Side-chain preferences of a minibinder against a Planctomycetaceae HPt domain

A phenylalanine flanked by acidic residues marks the binding site on the target, an HPt domain-containing protein from Planctomycetaceae. The starting design, an 89-residue minibinder, lays two helices across this surface. All structures and binding outcomes described here are computed, and none has been measured.

Target sequence: MISTQNLEPVRSEYADDEDFAELLEMFAEEIPDRRQRLEAAFADQNIEEVKTLAHQLKGAGGGYGYPDLTVVAARLESACKELDSAAMQTHYEALHAYLARITH

Starting design: EEEEEEEEEEEEEEDEEVRREFERENADEREERKRRIKRGIRRRARAAGASEEEVEAALAEKERIIDAMLDSLLEGLLRRFRRALAAAA

The two are predicted to dock like this:
Amino acid sequence: MISTQNLEPVRSEYADDEDFAELLEMFAEEIPDRRQRLEAAFADQNIEEVKTLAHQLKGAGGGYGYPDLTVVAARLESACKELDSAAMQTHYEALHAYLARITH
Amino acid sequence: EEEEEEEEEEEEEEDEEVRREFERENADEREERKRRIKRGIRRRARAAGASEEEVEAALAEKERIIDAMLDSLLEGLLRRFRRALAAAA
């Protein structure tokens, strides 16, 4: 299957503001761990952990100026609340792929 | 039914206590990083010609953003901390 994922790095809305450069870099350095945690929770079918991780990423998207992260994370969180397995799979894949695009 | 609700409330209290304890242990580093960033904001704004009133207004607005960013960072570190506690048990 040809992936529709975009491998280009995603830039924060604050990316050109030197005042936030250190914090943006620290956030990007944390992303591989958060991505790995999300992957492990999803593989274990630990819906509550997936929901928690999605909720935190939704908030982080707003705080760090990644509005698309907030959107994708919110969709996964909602799917978890509804226990909609098909939606969880779809939005997990989207969020997992999106996180790979946040690099330092 | 009543026991189930009580157990959920106890778990929420324990999670919040772990969070507060972690935040206390990391408060000095968080505050020092925040101060350093705020000094940078002042320096760059003054270099760009901002008045002192403009510097303080920008600082007040950016401080909210800084707090949100630091809180998100600590959430990630807290998850690692909880993982370490669980592995040690």

The phenylalanine is the target's F20, and the binder's I65, I66 and M69 gather around it. Each step is compared with the working design, the best found up to that point.

The first step substitutes I to K at position 37, where the binder's first helix rests on the target's L23. The predicted grip is loosened. K37 still touches L23 and forms a salt bridge with the target's E22, but the binder's R36 loses its own bridge to E22. The lysine may simply displace an existing partner while offering leucine a more polar neighbour.

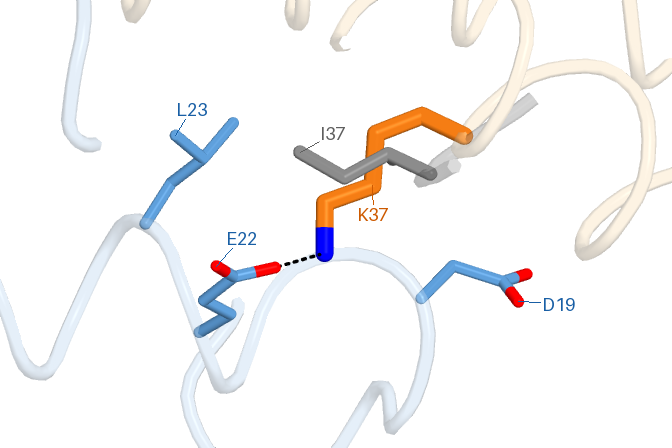
I to K at position 37 beside target D19, E22 and L23, with the old side chain gray, the new one orange and target residues blue. These views use one predicted model apiece and draw its polar contacts as dashes; a bond that most other predictions lack is treated as absent in the text.

The next substitution is R to H at position 83, where a second-helix arginine lies against the target's like-charged R37. The binder is unchanged in modelled binding. H83 hydrogen-bonds to the target's E49 instead, so relieving the apparent repulsion seems to be worth little.

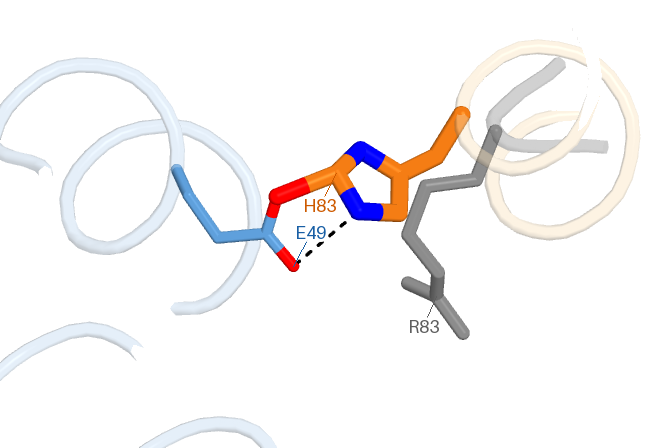
R to H at position 83 near target E49, with the old binder laid onto the new pose.

One turn away, R to K at position 79 replaces an arginine that pairs with the target's E49 and contacts T52 and Q56. This leaves predicted binding about the same. Lysine retains those contacts, which probably explains the tolerance, although it also comes close to the target's positive R37.

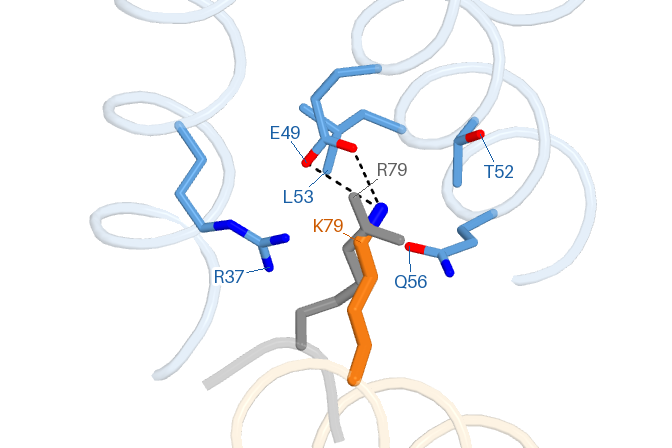
R to K at position 79, with target R37, E49, T52 and Q56.

In the first helix, R to K at position 44 alters a residue that lies along the target's E18 and D19 and forms a salt bridge with D19. Computed affinity falls. K44 keeps the bridge but loses the packing, suggesting that arginine's broad, flat end contributes something beyond charge.

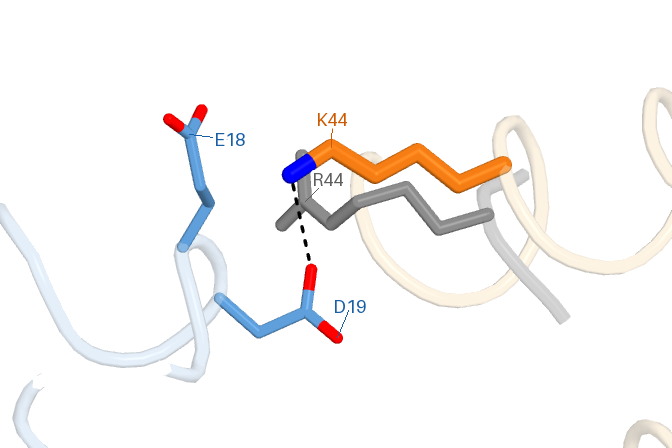
R to K at position 44, with target E18 and D19.

The same substitution, R to K, is made at position 33, where arginine pairs with the target's E22 and leans on M26. The modelled hold on the target slackens. K33 makes no lasting contact, and the binder's I66 loses touch with F20. Lysine apparently cannot serve the acid and the methionine together.

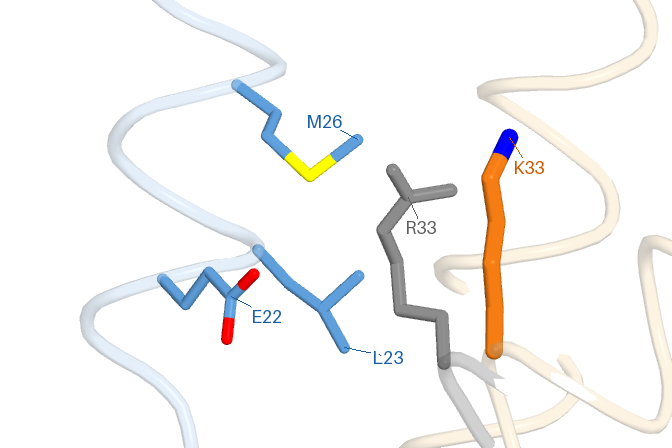
R to K at position 33, with target E22, L23 and M26.

In the second helix, K to D at position 62 changes a lysine that bridges the target's D17 and D19 and lies against F20. Predicted binding is severely impaired, and the variant cannot be placed on the target with any confidence. The likely cause is that a negative charge now faces the aspartates that lysine balanced.

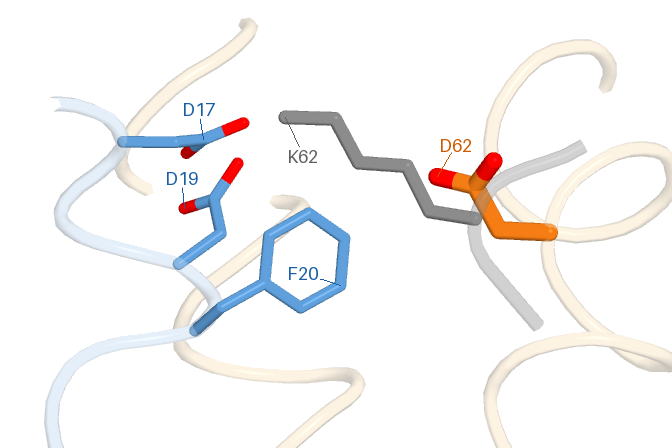
K to D at position 62 near target D17, D19 and F20, with the variant laid onto the earlier design's pose.

The following step is I to R at position 65, whose isoleucine sits against the target's Y14 and F20. Computed binding stays much as it was. R65 touches both rings and adds a hydrogen bond to Y14. Its long hydrocarbon stem plausibly stands in for isoleucine, while the new bond yields no evident gain.

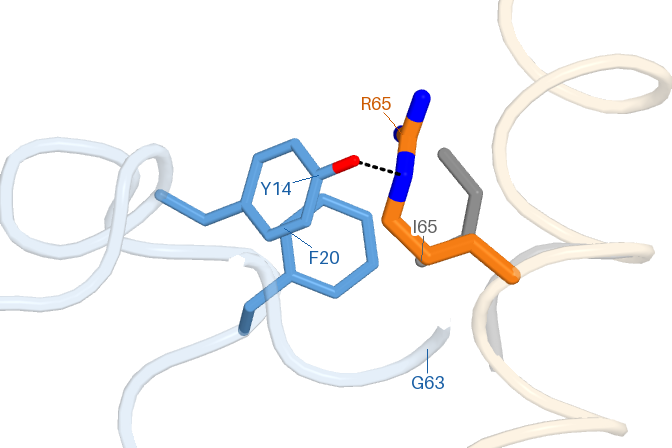
I to R at position 65, with target Y14, F20 and G63.

D to P at position 28 concerns a first-helix residue with no steady target contact. Predicted affinity rises, and this variant becomes the working design. P28 likewise stays clear of the target, while the binder's distant R79 trades the target's E49 for D33. These contacts do not explain the gain, though proline might act by reshaping the helix.

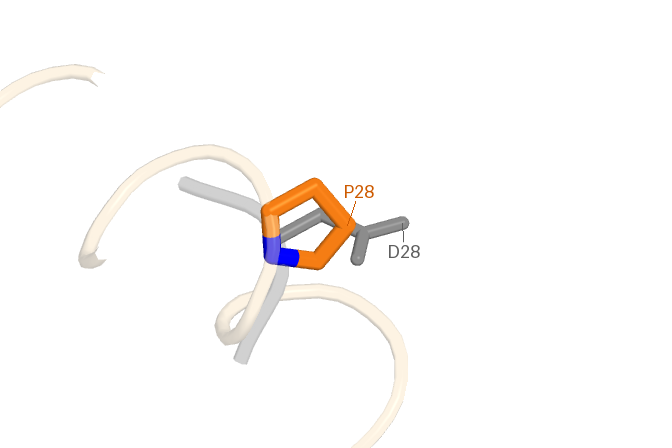
D to P at position 28, with no target residue close enough to be drawn.

The binder is next altered by R to M at position 36, where arginine forms a salt bridge with the target's E22. Its modelled grip weakens. M36 finds no stable partner, presumably because an uncharged side chain has little to offer the glutamate. This agrees with the first step, in which losing the same bridge accompanied a decline.

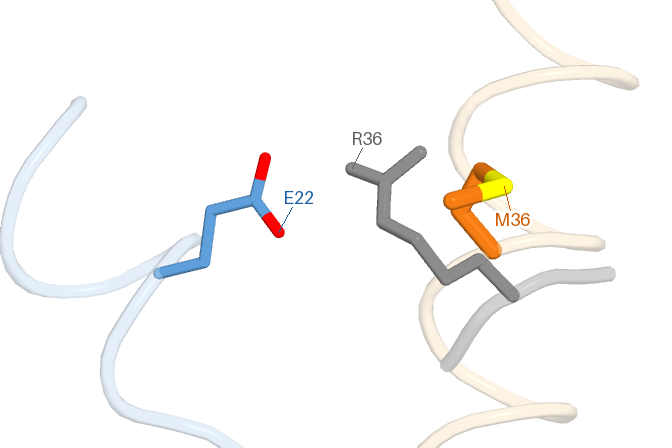
R to M at position 36, with target E22.

Two substitutions then arrive together, E to S at position 12 and G to S at position 76. The former lies in a binder loop with no steady target contact, and the latter's glycine only grazes the target's E30. The binder is improved in predicted binding, and both are carried forward. S12 remains unengaged, while S76 hydrogen-bonds to E30. That bond may help, but neither substitution is tested alone.

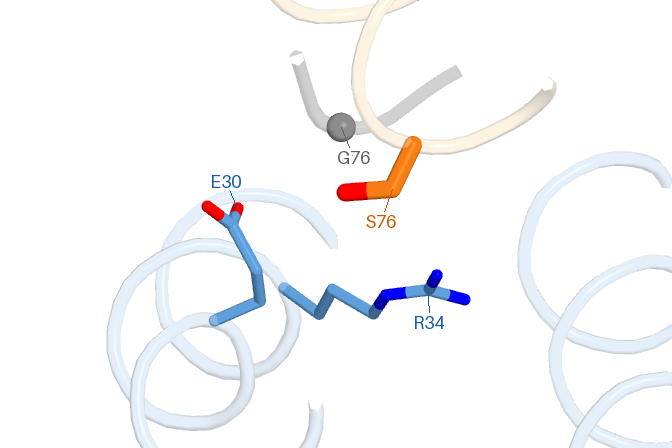
G to S at position 76, with target E30 and R34.

Another step returns to the isoleucine on the target's L23, with I to Y at position 37. This strengthens computed binding, and the tyrosine joins the working design. Y37 keeps the L23 contact, extends over E22 and hydrogen-bonds to it. Unlike lysine, it offers a broad nonpolar face and appears to engage E22 without displacing the binder's R36.

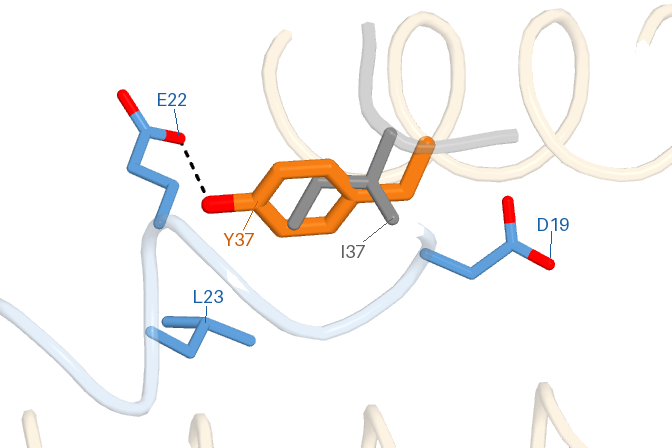
I to Y at position 37, with target D19, E22 and L23.

E to R at position 29 is combined with L to I at position 73. The glutamate has no regular contact with the target, whereas the leucine rests on its M26. Predicted affinity drops. R29 makes no steady contact and I73 still touches M26, but the binder's L70 comes away from L23. Isoleucine's branching near the backbone may disturb the packing, although the added positive charge could also be responsible.

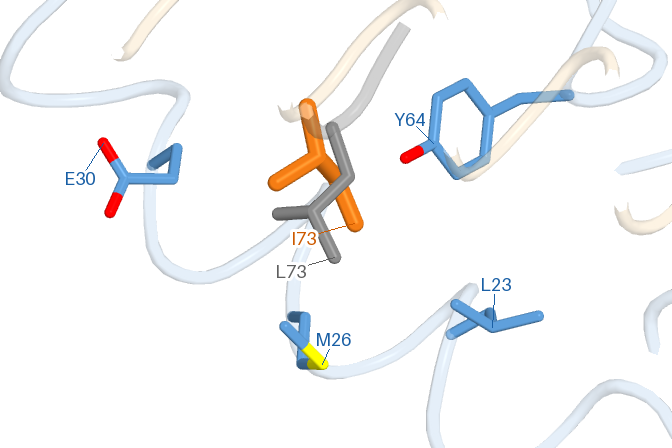
L to I at position 73, with target L23, M26, E30 and Y64.

With R to K at position 80, the binder exchanges an arginine that by now only brushes the target's E30 and D33. The modelled grip is kept as it was. K80 forms a salt bridge with E30, and either basic residue seems adequate here.

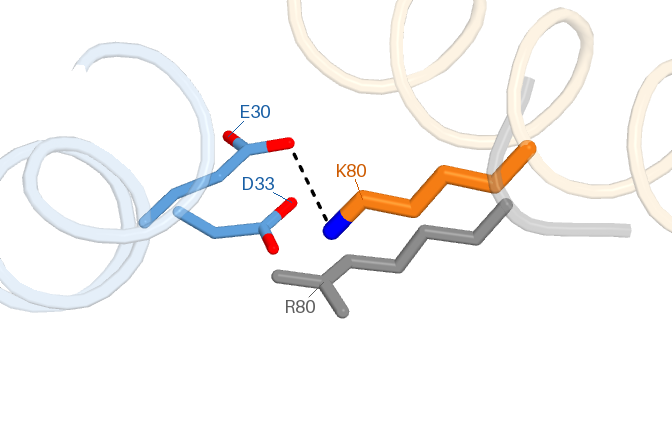
R to K at position 80, with target E30 and D33.

Y is then tried through R to Y at position 33, where the working design's arginine lies on the target's M26. The binder is greatly impaired in computed binding. Y33 also touches M26, but the binder's L70 loses L23 and its R79 loses Q56. The rigid ring may shift the helices, though the contacts hardly explain so large a loss. Since lysine also fared worse, neither charge nor M26 contact alone appears sufficient.

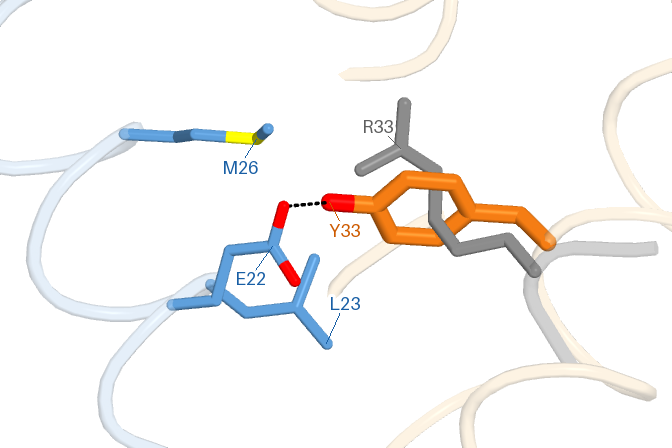
R to Y at position 33, with target E22, L23 and M26.

S to L at position 72 enlarges a second-helix residue that touches the target's Y64. The substitution strengthens predicted binding and is retained. L72 keeps Y64 and spreads across the target's G59, A60 and G63. Such small residues leave room on a helix surface, which leucine probably fills with nonpolar bulk.

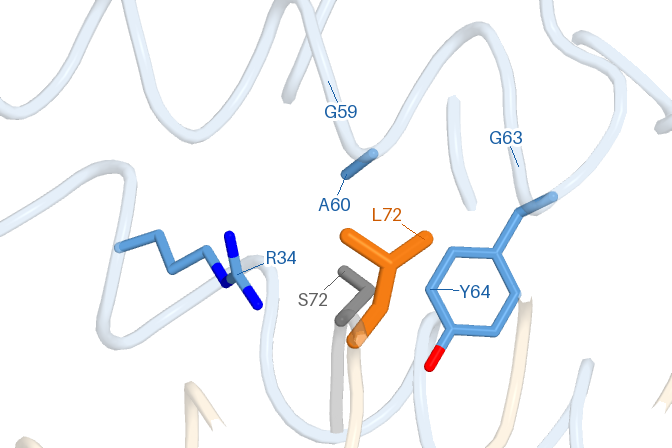
S to L at position 72, with target G59, A60, G63 and Y64.

A further step pairs E to R at position 61 with E to A at position 75, neither glutamate being in steady contact with the target at this stage. Modelled affinity holds steady, and the working design stands. The new residues are equally unengaged, which probably accounts for the lack of effect.

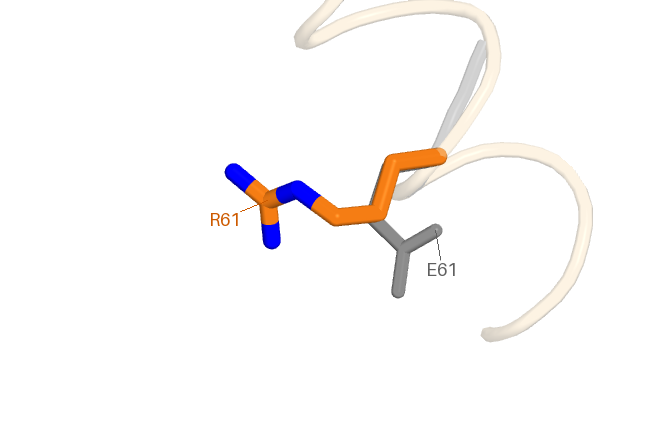
E to R at position 61, with no target residue close enough to be drawn.

The best design overall therefore carries E to S at position 12, D to P at position 28, I to Y at position 37, S to L at position 72 and G to S at position 76. It is predicted to bind far better than the starting design, with a confidently modelled interface, although the S76 hydrogen bond does not persist in that model.

Final design: EEEEEEEEEEESEEDEEVRREFERENAPEREERKRRYKRGIRRRARAAGASEEEVEAALAEKERIIDAMLDLLLESLLRRFRRALAAAA

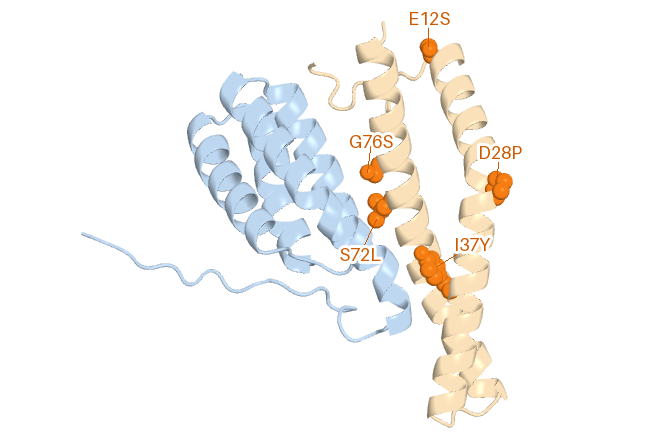
The whole final complex, with the target pale blue, the binder pale orange and the side chains that differ from the start as orange spheres.

The predictions favor a nonpolar centre bordered by positive charge. The binder's I65, I66, M69, L70 and L73 cover the target's Y14, F20, L23, M26 and Y64, although position 65 also accepts arginine and positions 66, 69 and 70 are untested. Leucine is preferred over serine at position 72, above the target's glycine and alanine patch, and tyrosine suits position 37, where L23 meets E22. Along the target's acidic edge, the models favor lysine at binder position 62 for D17 and D19, arginine at 44 for E18 and D19, and arginines at 33 and 36 for E22. Positions 79, 80 and 83 tolerate the replacements tried, and the benefits of P28 and the paired serines remain unexplained. The changes to avoid, on these predictions, are an acid at 62, tyrosine at 33, loss of charge at 36, and lysine at 33, 37 or 44.